# Editing a nanobody against an Enterococcus head-tail connector protein

The surface this nanobody covers on its target, a head-tail connector protein from Enterococcus, is mostly helical. Small and hydrophobic side chains lie beside an exposed tyrosine and tryptophan, with a loop and several charged residues nearby.

Target sequence: MTIEELKNYLRIDTKSDDSLLEMLRLSAEAYILGAVDNQEQAKLDARFKLAVALLVGSWYESRSNESASTSEIPFGVQSIITQLRGV

Starting nanobody: DVQLVESGGGVVQPGGSLRLSCVASGYTSGILGMGWYRQAPGKEREKVAHIFYRDLTRYADSAKGRFTISRDESKNTVYLQMNSLRPEDTAAYYCRAIVVAEDRTYWGQGTLVTVSS

Here is the predicted structure of the unmutated complex.
Amino acid sequence: MTIEELKNYLRIDTKSDDSLLEMLRLSAEAYILGAVDNQEQAKLDARFKLAVALLVGSWYESRSNESASTSEIPFGVQSIITQLRGV
Amino acid sequence: DVQLVESGGGVVQPGGSLRLSCVASGYTSGILGMGWYRQAPGKEREKVAHIFYRDLTRYADSAKGRFTISRDESKNTVYLQMNSLRPEDTAAYYCRAIVVAEDRTYWGQGTLVTVSS
Repeated sequence: MTIEELKNYLRIDTKSDDSLLEMLRLSAEAYILGAVDNQEQAKLDARFKLAVALLVGSWYESRSNESASTSEIPFGVQSIITQLRGV
Repeated sequence: DVQLVESGGGVVQPGGSLRLSCVASGYTSGILGMGWYRQAPGKEREKVAHIFYRDLTRYADSAKGRFTISRDESKNTVYLQMNSLRPEDTAAYYCRAIVVAEDRTYWGQGTLVTVSS
């Protein structure tokens, strides 16, 4: 998933956070792909991009309000990860 | 480059505990996740536990409830606390780091865990 695809998904118009968004994207991809057996097939699935965008969006939204000490991820991300294990 | 050094392996009786450590050095700012794999004789290397951004963790089914992965960022160290060990846990345990750019990963040399009565 490219940074421009991610920004389009999240409706982010600025370039000022590109370095942060790249780090968040890579971190989300590592987390999601760590749960699947067939990573190359998972990367091609449209649901993968959606899971990455949801997870990055959650982290990006909470970046300045650091009561986010929990390891919780959006339910939609967990559901997609389960689906990607079937590919 | 990242260098990984494991320690804490040994011989222990069933029901015992061990704590593995993996110290990362070099380009540690690019680490996206760290974790543990293991390989028993004659078997393929398998995932055990991993820790990611904001301390998100993932465990293999065989490790859930018995093993705990944790991190000390000030020491660039990841720990695997292994409790209620069984003979089936006997393996070489390898630390792995996932680093920025293109699926590059790094492995330690491994530390041997033997569980026998």

Numbering runs sequentially along each chain, without an antibody scheme. All structures and binding outcomes here are computed predictions, and none comes from an assay.

At the start, the binder's CDR2 loop supplies most of the contacts, around the target's Y31 and W59. The binder's CDR1 touches the target's L26 and A30, and its framework K47 hydrogen-bonds to the backbone of target G34. Each trial edits the best design so far, called the template, and is compared with it.

## Trial 1: R58->W

With R58->W, computed binding goes down sharply. The binder's R58, in CDR2, hydrogen-bonds to target Y31, including its backbone, and rests against Y31 and A35. Tryptophan removes a positive charge close to the target's R85, but the variant has no reliable placement on the target. The rigid ring probably cannot reproduce arginine's hydrogen bonds.

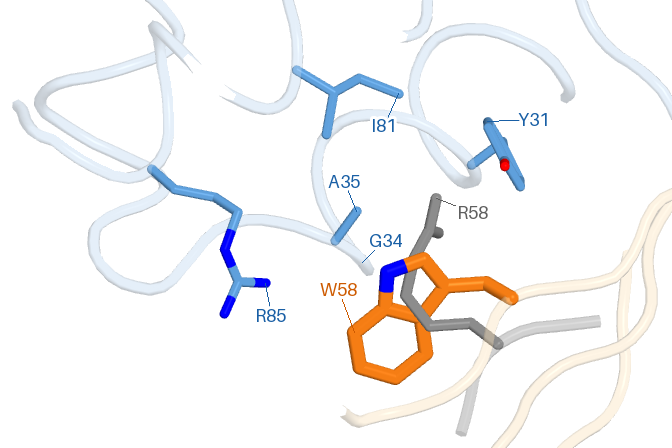
R58->W near target Y31, A35 and R85, with the old side chain gray, the new one orange and target residues blue. Here and below, any dashes link polar atoms that lie close in one sampled model; the text follows the consensus of the predictions, so the two can differ.

## Trial 2: R54->I

R54->I is expected to reduce affinity greatly. The binder's R54, also in CDR2, lies against target W59 and hydrogen-bonds to S62. Isoleucine is shorter and has no side-chain hydrogen-bond donor, which may explain why the binder no longer settles into a dependable position.

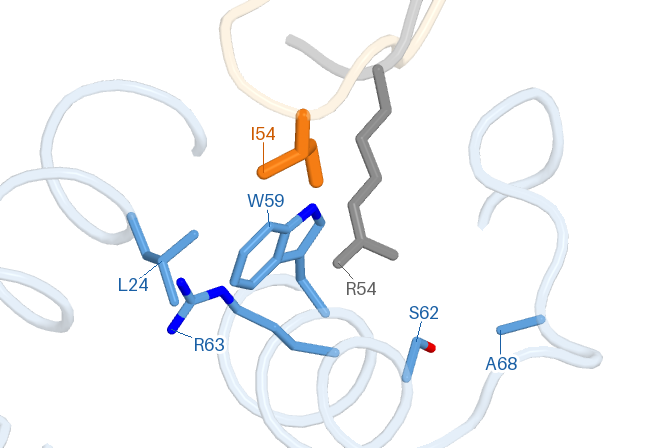
R54->I near target W59, S62 and R63.

## Trial 3: L32->W + R54->F

For L32->W + R54->F, computed binding falls steeply. The binder's L32, in CDR1, touches target L26 and A30, where tryptophan may be too bulky. Phenylalanine at 54 cannot keep the hydrogen bond to target S62. The modelled arrangement is uncertain, and either edit could be responsible.

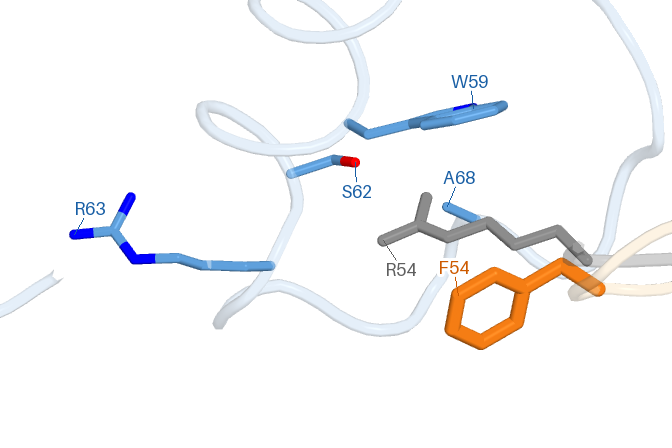
R54->F near target W59 and S62, with the variant laid onto the template's pose.

## Trial 4: L32->G + R58->K

A large drop in computed binding follows L32->G + R58->K, and the complex is poorly defined. Glycine removes the side chain that meets target L26 and A30. Lysine keeps the charge at 58 but lacks arginine's flat guanidinium group, which can donate hydrogen bonds to target Y31 in several directions. The two effects cannot be separated.

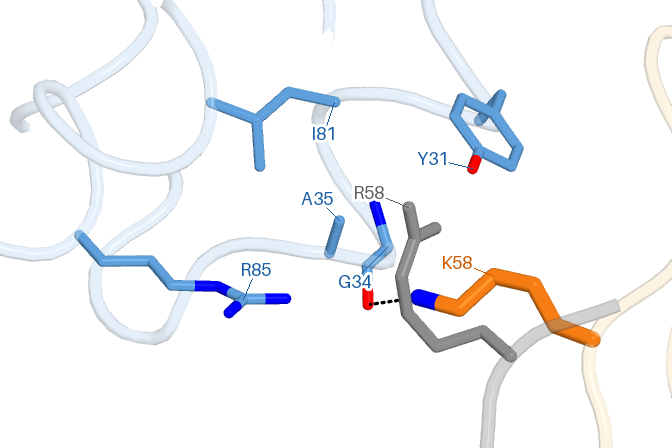
R58->K near target Y31, G34 and A35.

## Trial 5: R58->S

R58->S sends computed binding far down, with no trustworthy docking. Serine can hydrogen-bond, but is probably too short to reach target Y31 or cover A35. As with tryptophan, removing the charge near target R85 does not make up for losing the arginine.

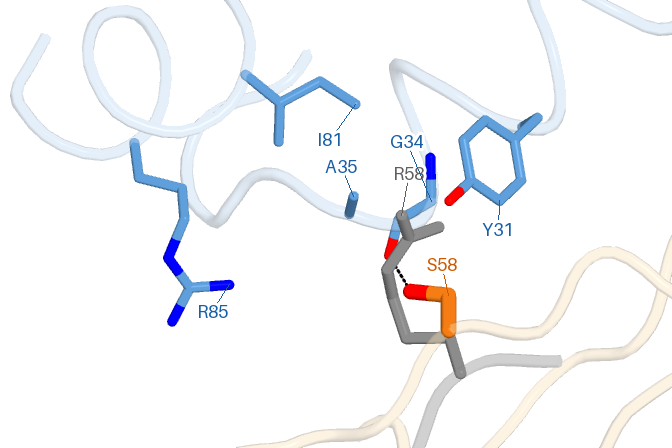
R58->S near target Y31, A35 and R85.

## Trial 6: L56->A

L56->A is expected to reduce affinity substantially. The binder's L56, in CDR2, nestles among the target's helical Y31 and W59 and its loop residues S71 and I73. Alanine likely leaves this largely hydrophobic hollow underfilled, and no clear binding mode emerges.

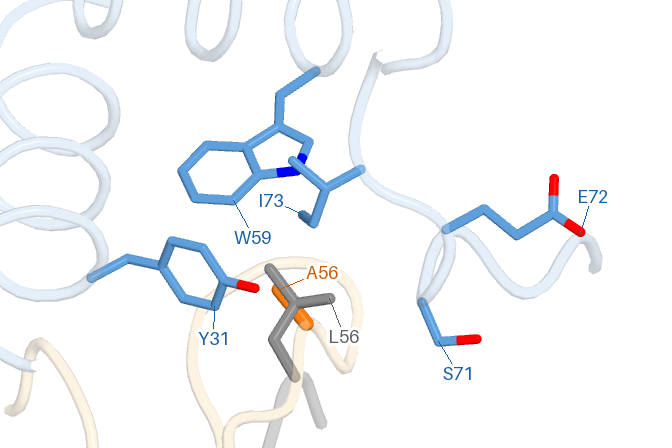
L56->A among target Y31, W59, S71 and I73.

## Trial 7: Y53->F

Computed binding goes down a long way with Y53->F. The binder's Y53, in CDR2, covers target M23, L24, S27 and W59. Phenylalanine lacks only the hydroxyl, yet the binder's placement becomes uncertain. No hydrogen bond is seen for that hydroxyl, so the contacts do not explain the loss.

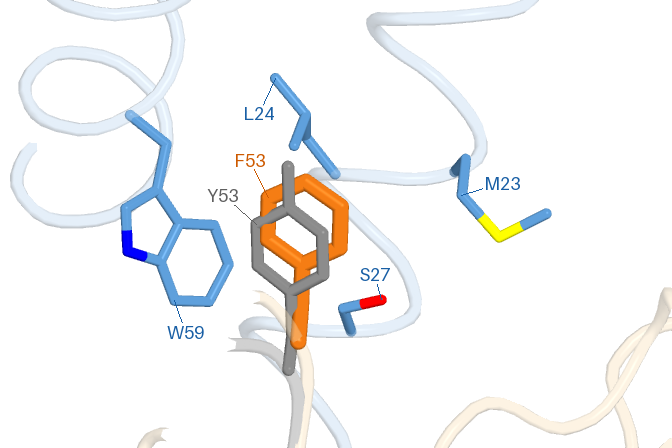
Y53->F against target M23, L24, S27 and W59.

## Trial 8: Y53->M

Y53->M is expected to reduce affinity markedly, again without a reliable complex. Methionine offers a flexible hydrophobic chain to the patch around target L24 and W59. Taken with phenylalanine, this suggests that hydrophobicity alone is not enough here.

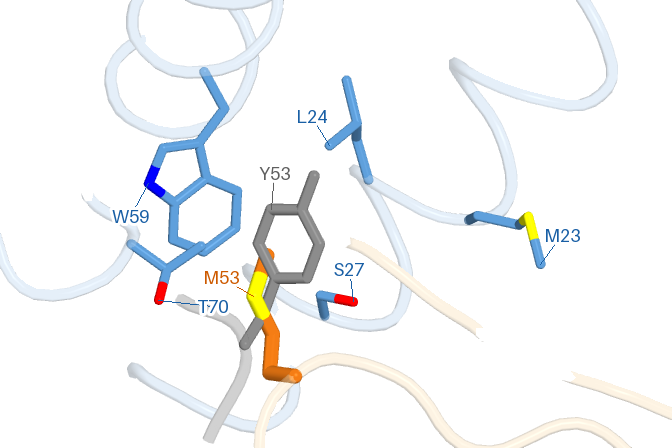
Y53->M near target M23, L24, S27 and W59.

## Trial 9: F52->H

With F52->H, computed binding goes down. The binder's F52, in CDR2, sits against target A30 and Y31. Histidine's smaller, more polar ring may cover them less well, though the variant's position is too uncertain to tell.

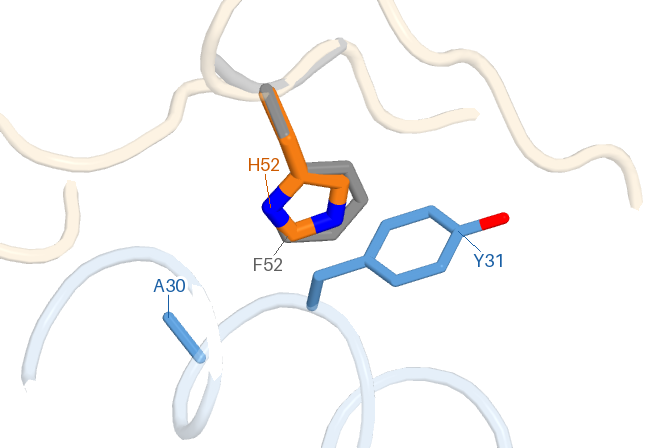
F52->H beside target A30 and Y31.

## Trial 10: R54->Y + D103->F

Together, R54->Y + D103->F take computed binding down sharply and leave the docking unresolved. Tyrosine replaces the arginine that meets target W59 and S62, while the binder's D103, in CDR3, has no consistent target contact in this template. Every variant lacking R54 fares badly, which casts suspicion on that edit without clearing the other.

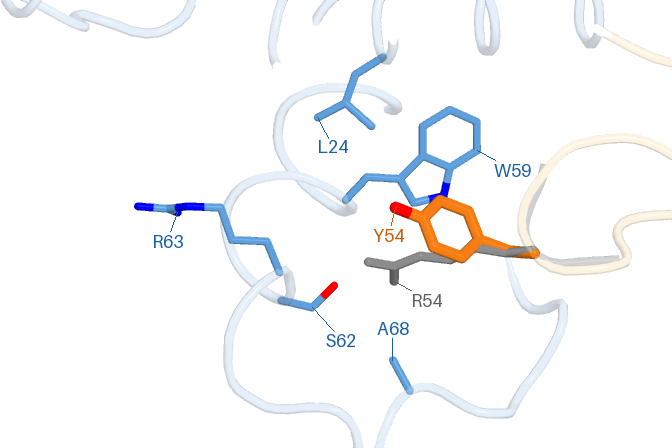
R54->Y near target W59 and S62, with the variant laid onto the template's pose.

## Trial 11: F52->Y

With F52->Y, computed binding goes up. Tyrosine rests against target A30 and Y31 as phenylalanine does, while the binder's Y53 loses touch with target M23. Keeping the six-membered ring plausibly preserves the fit, but no new contact explains the gain. Y52 enters the template.

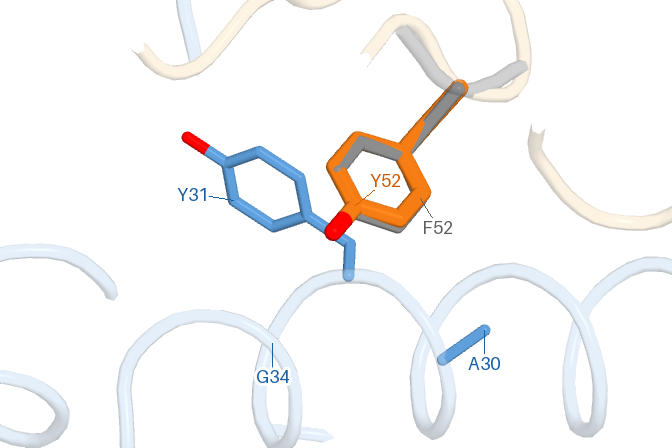
F52->Y beside target A30, Y31 and G34.

## Trial 12: L32->D + A101->R

L32->D + A101->R is expected to enhance affinity. Aspartate at 32 keeps contact with target L26 but gives up A30. In CDR3, where A101 has no steady partner, arginine forms a salt bridge with target E22 and lies along L26.

Elsewhere, the binder's V100 now meets target E29 and A30, its Y53 regains M23, and its L56 loses S71. Bringing CDR3 onto the helix probably helps, although this trial cannot divide the credit. Both edits are carried forward.

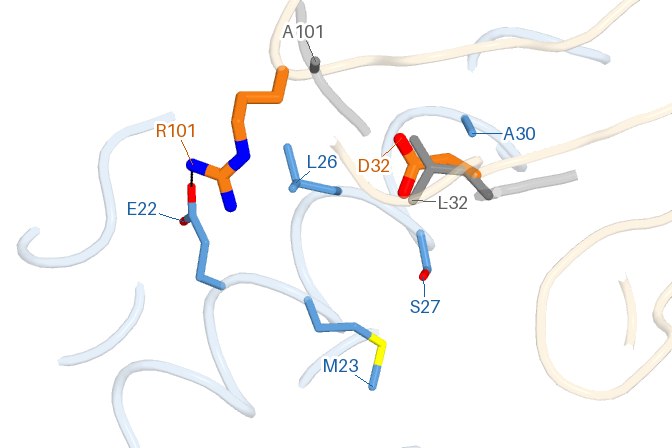
L32->D + A101->R near target E22, L26 and A30.

## Trial 13: R96->Q

Computed binding goes up with R96->Q. The binder's R96, at the base of CDR3, only grazes target Q39, and the neutral glutamine has no lasting target contact. The binder's L56 recovers target S71, so the benefit may be indirect, through how the binder sits. Q96 joins the template.

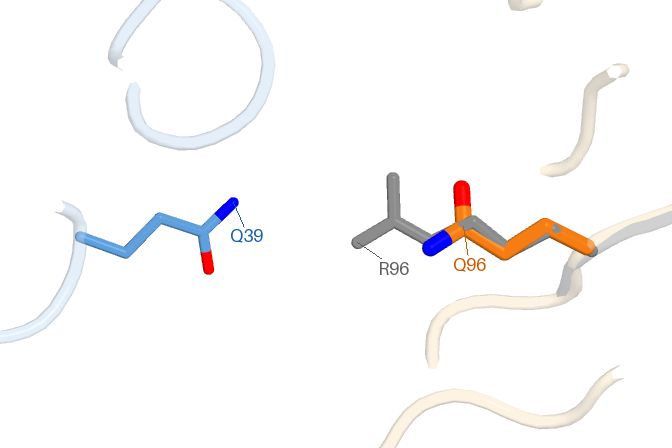
R96->Q near target Q39.

## Trial 14: Y52->S

Y52->S is expected to reduce affinity greatly. Serine loses target A30 and only brushes Y31. The binder's R54 loses its hydrogen bonds to target S62 and the W59 backbone, and its R58 loses the one to the Y31 backbone.

New contacts from binder Y37, K47 and H50 to target Q39, A35 and G34, respectively, do not compensate. The ring at 52 seems to hold CDR2 in position, which a hydroxyl alone cannot do.

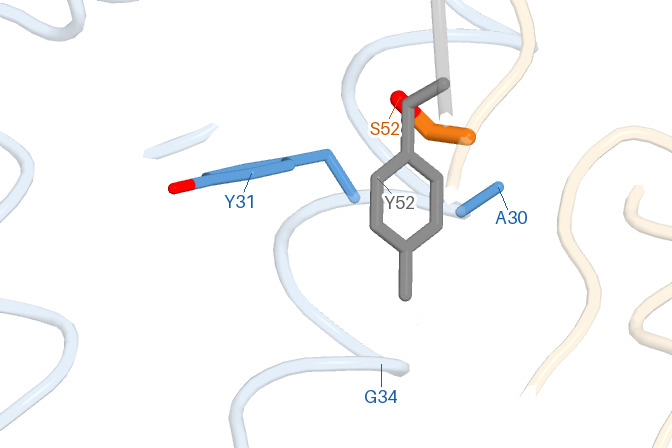
Y52->S beside target A30, Y31 and G34.

## Trial 15: L56->S

After L56->S, computed binding drops steeply. Serine touches only target W59, giving up Y31, S71 and I73. The binder's Y53 also leaves target S27, its R54 stops lying against W59, and its R58 loses a hydrogen bond to Y31. As with alanine, a small side chain appears unable to fill the hollow and support its neighbors.

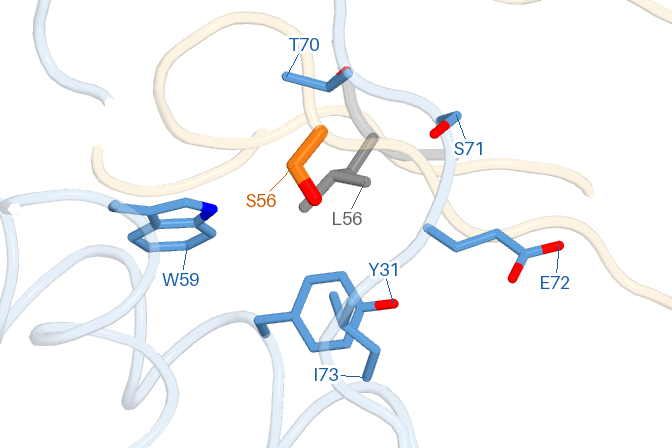
L56->S among target Y31, W59, S71 and I73.

## Trial 16: D32->L

The reversion D32->L is expected to reduce affinity. Leucine regains target A30, but the binder's V100 loses E29 and A30, and its R101 loses the salt bridge to E22. Aspartate therefore contributes in this template, perhaps by leaving CDR3 room to approach the helix.

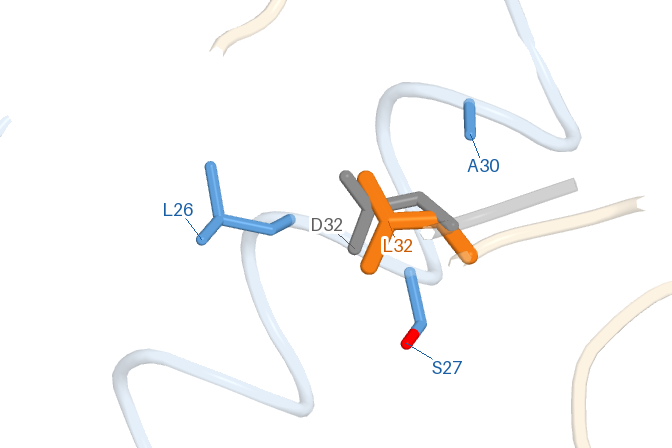
D32->L near target L26, S27 and A30.

## Trial 17: D103->Y

With D103->Y, computed binding goes down heavily. In this template the binder's D103 forms a salt bridge with target K43, despite lying near the like-charged E40. Tyrosine cannot supply that charge pairing, a likely reason why the variant has no dependable placement.

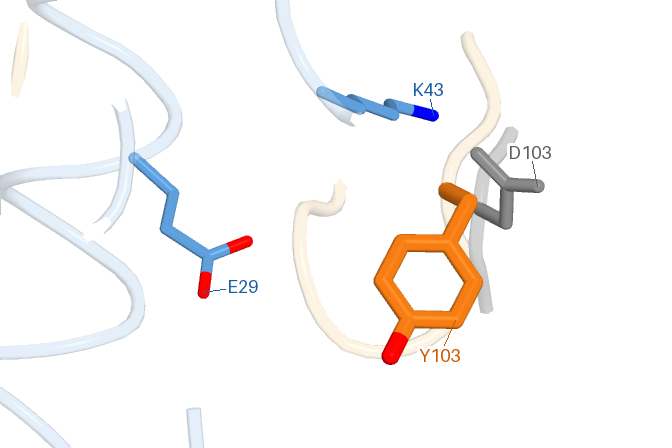
D103->Y near target E29 and K43, with the variant laid onto the template's pose.

## The final design

The best design comes from trial 13 and carries L32->D + F52->Y + R96->Q + A101->R. Its computed binding is far above that of the start, and its interface is predicted with confidence.

Final nanobody: DVQLVESGGGVVQPGGSLRLSCVASGYTSGIDGMGWYRQAPGKEREKVAHIYYRDLTRYADSAKGRFTISRDESKNTVYLQMNSLRPEDTAAYYCQAIVVREDRTYWGQGTLVTVSS

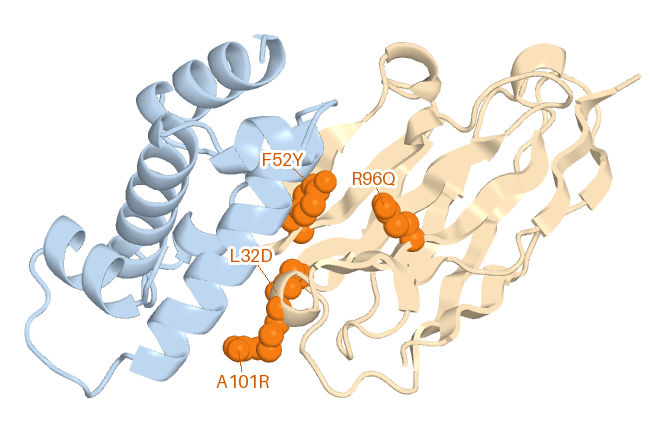
The whole final complex, with the target pale blue, the binder pale orange and side chains that differ from the start as orange spheres.

## What this target wants from a binder

The predictions favor a CDR2 fitted closely around target Y31 and W59. Binder position 52 prefers a six-membered aromatic ring against A30 and Y31, with tyrosine the best tried. Position 53 prefers tyrosine over M23, L24, S27 and W59, and position 56 needs leucine's hydrophobic bulk. Arginines at 54 and 58 combine packing with hydrogen bonds, the first at target W59 and S62 and the second at Y31.

Around this core, the predictions favor a CDR3 that reaches the target: binder V100 against L26, E29 and A30, R101 paired with E22, and D103 paired with K43. Aspartate at binder position 32 appears to support that arrangement, and glutamine does better than arginine at 96.

The edits to avoid, by these predictions, are shrinking binder positions 52 or 56, replacing Y53 or either CDR2 arginine, and putting an aromatic ring at 103. Restoring leucine at 32 is also disfavored, since its extra contact comes at the expense of those made by CDR3.